An aspartate lies on a strand of 6-carboxy-5,6,7,8-tetrahydropterin synthase from Cellvibrionales, with an arginine two positions away and several histidines nearby. This patch was the site for a 64-residue minibinder, altered step by step, each time starting from the best design so far, the current lead. Every structure and binding effect described here was predicted by computer, and none was measured at the bench.

Target sequence: MHTVELYKEFRFDAAHFLPHAPDGHPNKRMHGHSFRVSVFMRGAPNAETGLLQDLQEVNEAIAKVHDLLDHNTLNEIAGLEVPTLENLSIFIFNALADALPTLYKVGVHRDSLHEGCEYVGRAA

Starting binder: MSERERLFERNRRIAKEIAERYGDEYLFEELYDFIRELDIERLMSAEKIFEKIEEYYDRERGLQ

Co-folded model of the target and the binder:
């Protein structure tokens, strides 16, 4: 039995602020960020088809999440009222999980700041 | 001037206008940092993000 990790990435741009940041803190201001999201599926490929997960299904699920987030104000999305990297990674995982039974991990990164969060939402 | 430089400068002027309209020089710094991280494709659509930021600040003023 072989275990593989299949992935897809997408980017979105959005406005956000952190409502609990101290007054005067940059994160208290509404501002924009570009985000890179990594979506990881993990498991054994189907013995007959050779596929872990149909990438067209992955693309379709990703497109819905992309359209929800891209060029929007994250704070106005239910579940993202406090739109930290941590909450974004969890939110995106949960938004994809029903469509992607092999979904293992979601990473959200701000590459210009050299930072990110990875949420492992399934044990394997 | 390169295409990226033209798009960047256009967005920088918009960012400055927004910061002047809402009276917060730190806002310009935040908007400048945002556009600095964008490639050409994202610079072409950055105005949509600025519109969302303007909408937020307009509502904040309306709540006073």
């Amino acid at each position: 039995m072989h275990t593989v990790e299949l992935y897809k990435e997408f980017r979105f741009d959005a406005a956000h602020f952190l409502p609990h940041a101290p007054d005067g803190h940059p994160n208290k201001r509404m501002h924009g960020h570009s985000f890179r999201v990594s979506v990881f599926m993990r498991g054994a490929p189907n013995a007959e088809t050779g596929l872990l997960q149909d990438l067209q299904e992955v693309n379709e699920a990703i497109a819905k999440v992309h359209d929800l987030l891209d060029h929007n104000t994250l704070n106005e999305i239910a579940g993202l009222e406090v739109p930290t990297l941590e909450n974004l990674s969890i939110f995106i995982f949960n938004a994809l999980a029903d469509a992607l039974p092999t979904l293992y991990k979601v990473g959200v990164h701000r590459d210009s700041l050299h930072e990110g969060c990875e949420y492992v939402g399934r044990a394997a | 001037m390169s295409e990226r430089e033209r798009l960047f400068e256009r967005n920088r002027r918009i960012a400055k206008e927004i910061a002047e309209r809402y009276g917060d020089e730190y806002l310009f710094e935040e908007l400048y940092d945002f556009i600095r991280e964008l490639d050409i494709e994202r610079l072409m659509s950055a105005e949509k993000i600025f519109e969302k930021i303007e909408e937020y600040y307009d509502r904040e003023r309306g709540l006073q």

The first step was I53->L, in the binder's third helix. The starting design had no reliable placement on the target, so I53 had no assignable contacts. By the score, the two designs were about level. Rearranging the branches of a hydrophobic side chain left the placement unresolved, and I53 stayed.

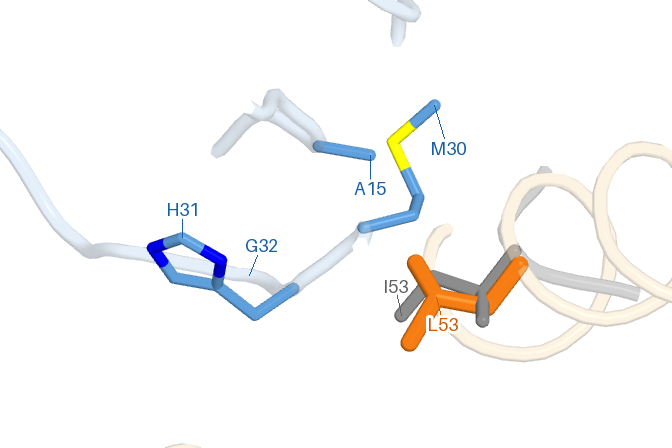
I53->L, with the old side chain in gray, the new one in orange, and target A15, M30, H31 and G32 in blue. The close-ups each come from a single predicted structure, whose polar contacts are dashed; the text follows the consensus of the predictions, so the two can differ.

Next came F34->Y in the second helix, where the phenylalanine likewise had no known partners. This substitution was expected to enhance affinity greatly, and it became the current lead. The binder now took a defined position, with Y34 hydrogen-bonding to target D13 and resting against D13, G32 and H33. Tyrosine adds only a hydroxyl to the ring, so that donor probably anchored the binder at the aspartate.

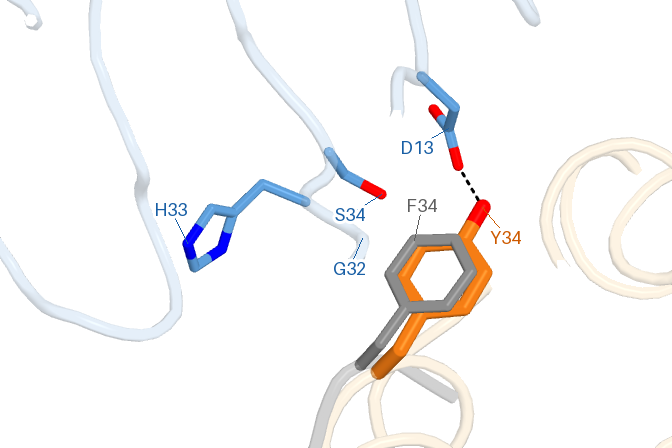
F34->Y beside target D13, G32, H33 and S34.

R42->T replaced a third-helix arginine that lay against target D13 and formed a salt bridge with it, though close to the like charge of target R11. The variant was far inferior by the score and was dropped. It could no longer be placed reliably, presumably because short, neutral threonine could not replace the bridge.

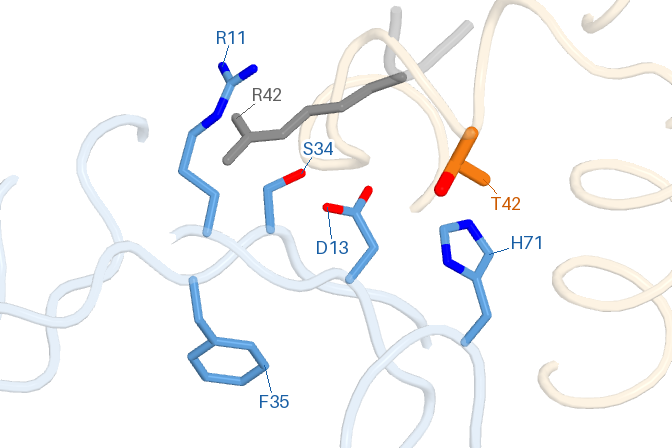
R42->T laid onto the earlier pose, near target R11, D13 and S34.

One turn along, S45->L changed a serine that nestled against target H71 and hydrogen-bonded to it, partly through backbone atoms. A large reduction in affinity was expected, so serine remained. No dependable complex emerged. Leucine has no hydroxyl and may have been too bulky for so close an approach.

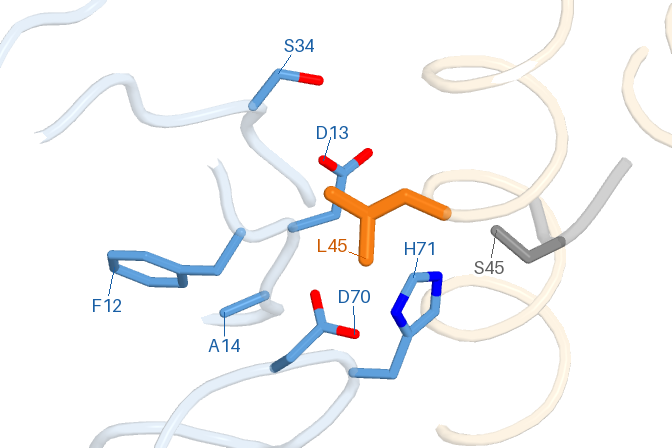
S45->L overlaid on the earlier pose, with target D13, A14 and H71.

Y34->P exchanged the tyrosine that touched target D13, G32 and H33. By the score, it was far inferior to the current lead. Proline only grazed target S112, and the interface shifted. Binder Y26, E30 and Y57 gained contacts with target R29, P26 and M30, respectively, while binder E30 stopped packing against target R29, and binder S45 against target H71. Losing the ring and hydroxyl probably mattered, and proline may also have strained the helix.

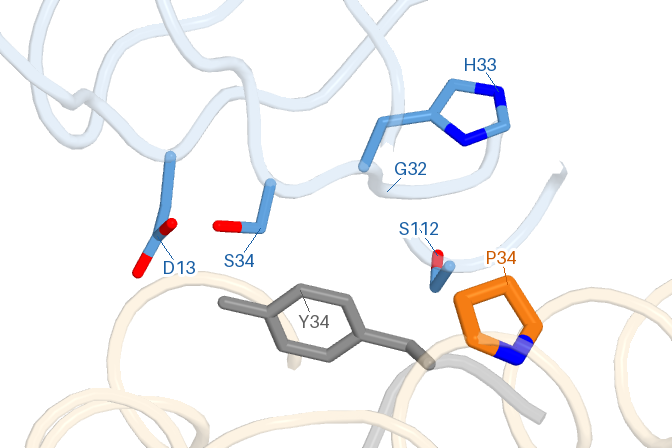
Y34->P with target D13, G32, H33 and S112.

R42->L/Y56->D altered two third-helix residues, the arginine paired with target D13 and a tyrosine lying on target F17 and M30. Together they were expected to reduce affinity sharply, and neither was kept. The binder lost its defined position. A missing salt bridge or a charge facing hydrophobic residues could each have contributed.

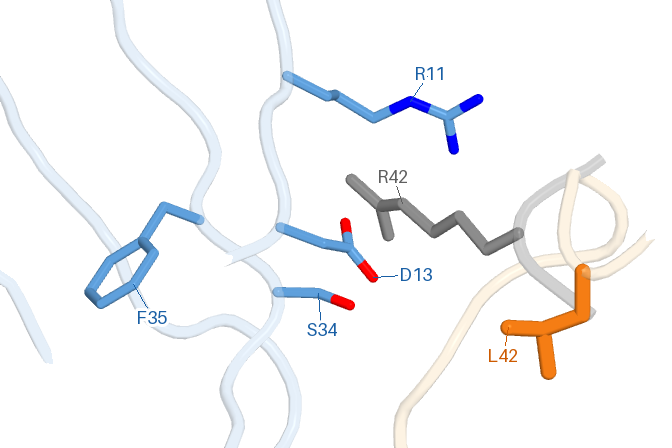
R42->L on the earlier pose, near target R11, D13, S34 and F35.

With K52->Y, a ring replaced a third-helix lysine that leaned on target N72. This proved far inferior by the score, and the current lead stood. The variant had no convincing placement, suggesting that a rigid, neutral ring suited this polar loop less well than a flexible, charged chain.

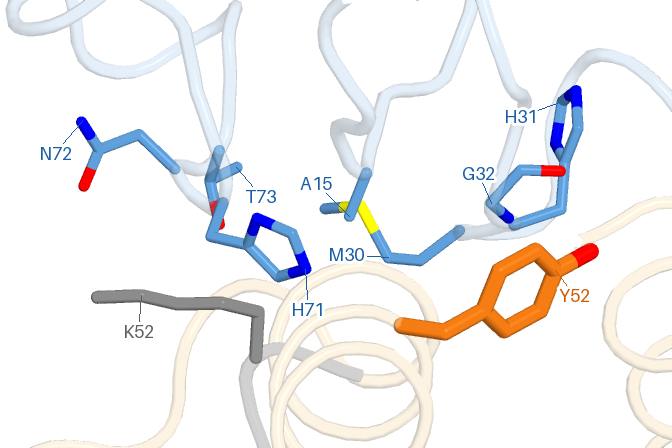
K52->Y superimposed on the earlier pose, with target H71, N72 and T73.

Y56->E revisited the tyrosine covering target F17 and M30. Affinity was expected to fall, and the substitution was set aside. Glutamate still reached target M30 but lost F17, probably because it offered too little nonpolar surface to cover both.

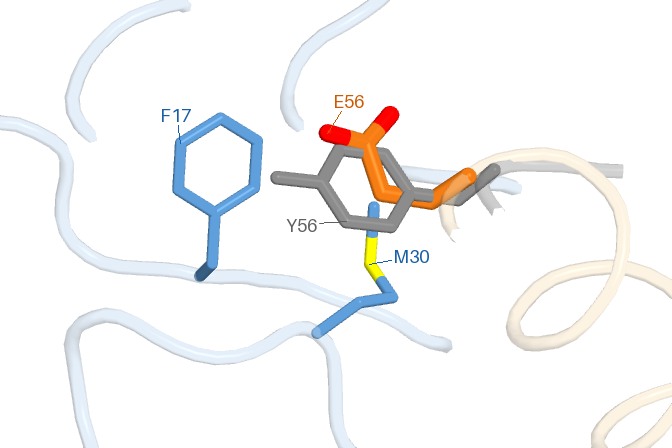
Y56->E beside target F17 and M30.

The next step, Y34->Q, put an amide in place of the ring that bonded to target D13 and lay over G32 and H33. The score rated it far inferior, so tyrosine stayed. No reliable binding arrangement was found. Glutamine can donate hydrogen bonds too, so the position seemed to need a donor with the reach and flat surface of tyrosine.

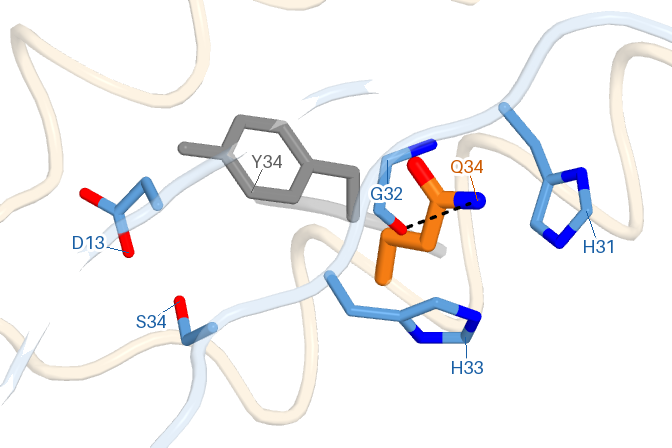
Y34->Q with target D13, H31, G32 and H33.

K52->R exchanged the lysine resting on target N72 for another basic residue. The variant was superior by the score and took over as the current lead. R52 kept that contact and added hydrogen bonds to target N72 and the backbone of target H71. Its broad guanidinium group could probably reach acceptors that lysine's amine could not span.

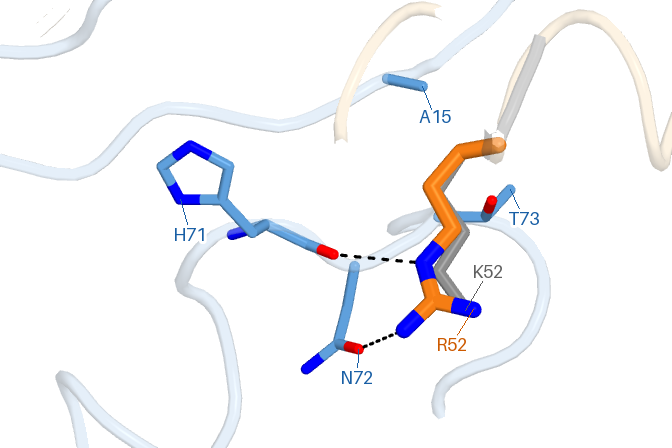
K52->R near target H71, N72 and T73.

E30->M/R42->Q neutralized two salt-bridging binder residues, second-helix E30, paired with target R29, and R42, paired with target D13. The pair was expected to reduce affinity greatly and was discarded. The complex became uncertain, as it had with earlier neutral residues at position 42, although this step could not separate the two substitutions.

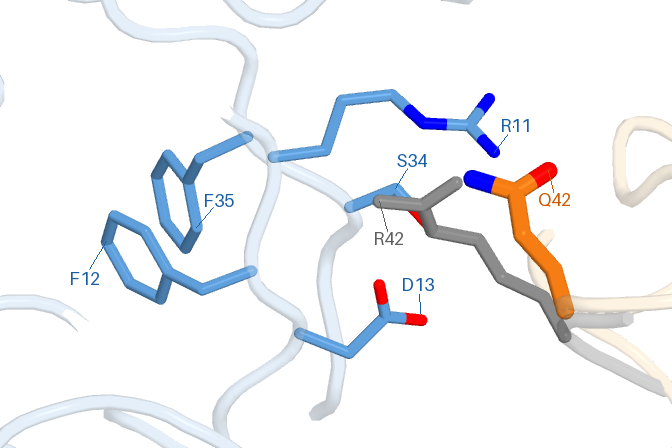
R42->Q laid onto the earlier pose, with target R11, F12 and D13.

L27->A shortened a second-helix leucine that only brushed target R29. It came out inferior by the score, and leucine was retained. Alanine made the same faint contact, but binder D24 lost its salt bridge to target R29. The leucine may have helped hold its neighbors in position.

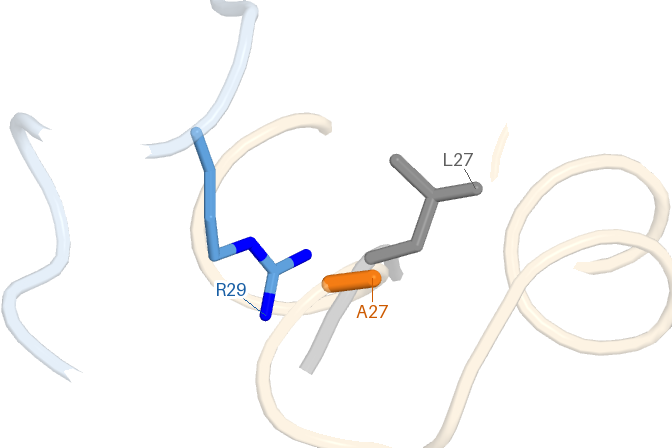
L27->A beside target R29.

R42->K kept the positive charge of the arginine facing target D13 and R11. The prediction was for reduced affinity, so R42 remained. Lysine preserved both the packing and the salt bridge with target D13, but binder D39 lost its bridge to target R11. Charge apparently sufficed to keep the binder placed, while arginine's shape may have supported the surrounding network.

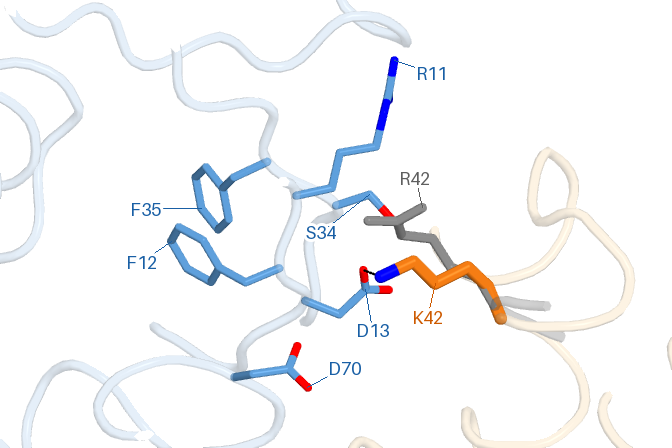
R42->K among target R11, D13, S34 and D70.

In the loop between the second and third helices, L38->F enlarged a residue that skimmed target D13 and S34. The result was far inferior by the score and was not carried forward. Phenylalanine touched those residues just as lightly. Binder Y26 gained contact with target R29, but binder E37 left target S112, binder D39 lost its bridge to target R11, and binder R42 no longer packed against target D13. The ring probably displaced the loop and its neighbors.

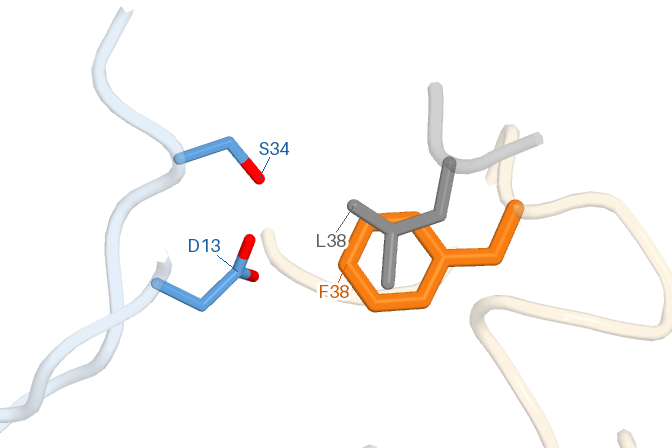
L38->F near target D13 and S34.

E37->S/Y56->W changed a loop glutamate lying against target S112 and the tyrosine over target F17 and M30. This combination was expected to enhance affinity and became the current lead. S37 scarcely reached target S112, while W56 covered target F17 and M30 and extended to R29. The larger ring offered a plausible explanation, but removing the loop's glutamate might also have helped, and neither substitution was tried alone.

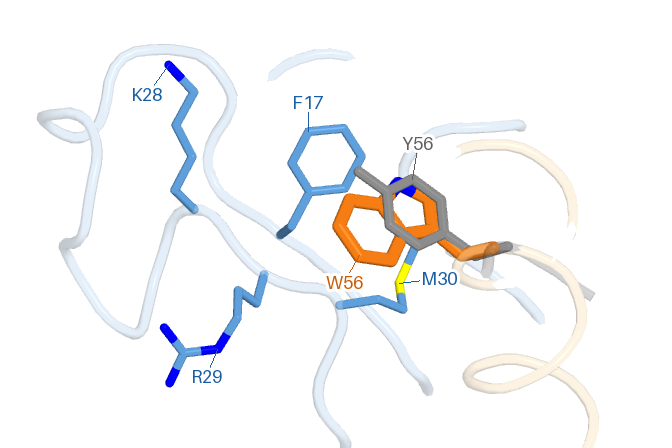
Y56->W with target F17, K28, R29 and M30.

E30->A/S45->T replaced the glutamate bridged to target R29 and the serine bonded to target H71. The score was essentially unchanged, and the current lead was kept. A30 had no lasting target contact, whereas T45 reproduced serine's hydrogen bonds and packing. A small hydroxyl side chain seemed sufficient at 45 and the bridge from 30 dispensable, unless opposing effects canceled out.

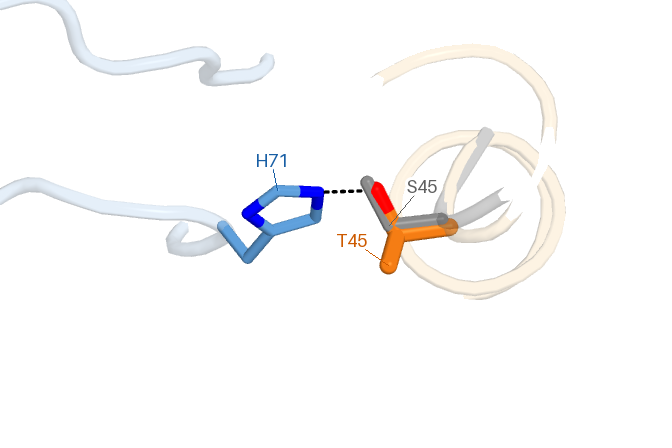
S45->T beside target H71.

Y26->F removed the hydroxyl from a second-helix tyrosine resting on target R29. Little change in affinity was expected, and Y26 stayed. Phenylalanine made only glancing contact with that arginine, which suggested that close packing here contributed little.

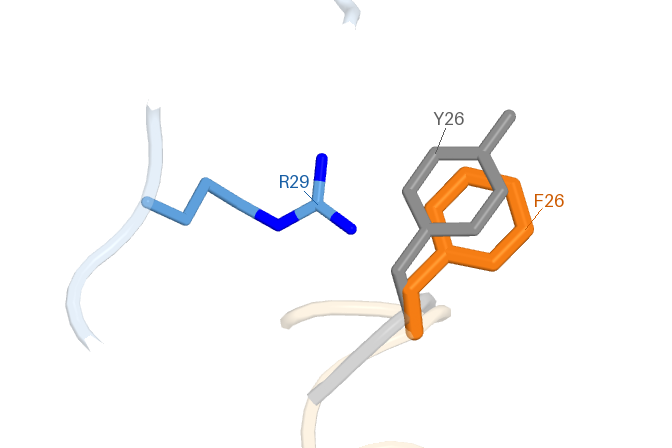
Y26->F next to target R29.

The best design overall carried F34->Y/E37->S/K52->R/Y56->W. It was far superior to the start by the score, and its interface was predicted with confidence.

Final binder: MSERERLFERNRRIAKEIAERYGDEYLFEELYDYIRSLDIERLMSAEKIFERIEEWYDRERGLQ

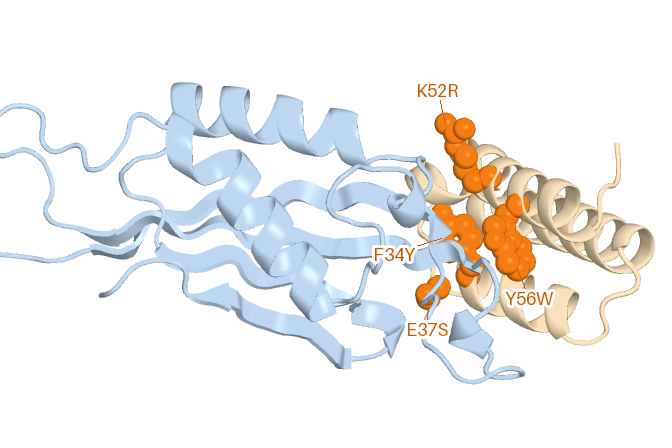
The whole final complex, with the target in pale blue, the binder in pale orange and the side chains that differ from the start as orange spheres.

For this target, the predictions favored a binder organized around target D13. Binder position 34 called for tyrosine, with a ring to lie over target G32 and H33 and a hydroxyl to reach the aspartate. Position 42 called for a positive charge, preferably arginine, with binder D39 nearby to pair with target R11.

Along the third helix, the predictions favored a small hydroxyl side chain at 45 and arginine at 52 to engage target H71 and N72, and a large aromatic at 56 to cover target F17 and M30. Between these anchors, binder I49 lay against target D13, A14 and H71, and binder I53 against target M30 and H31. Binder K48 also touched target H71, and binder R59 paired with target E76, though neither was varied.

The contacts of binder Y26 and E30 with target R29 appeared more forgiving. The changes to avoid, by these predictions, were replacing the tyrosine at 34, neutralizing 42, putting bulkier hydrophobic residues at 38 or 45, placing tyrosine at 52 or an acid at 56, and trimming the leucine at 27.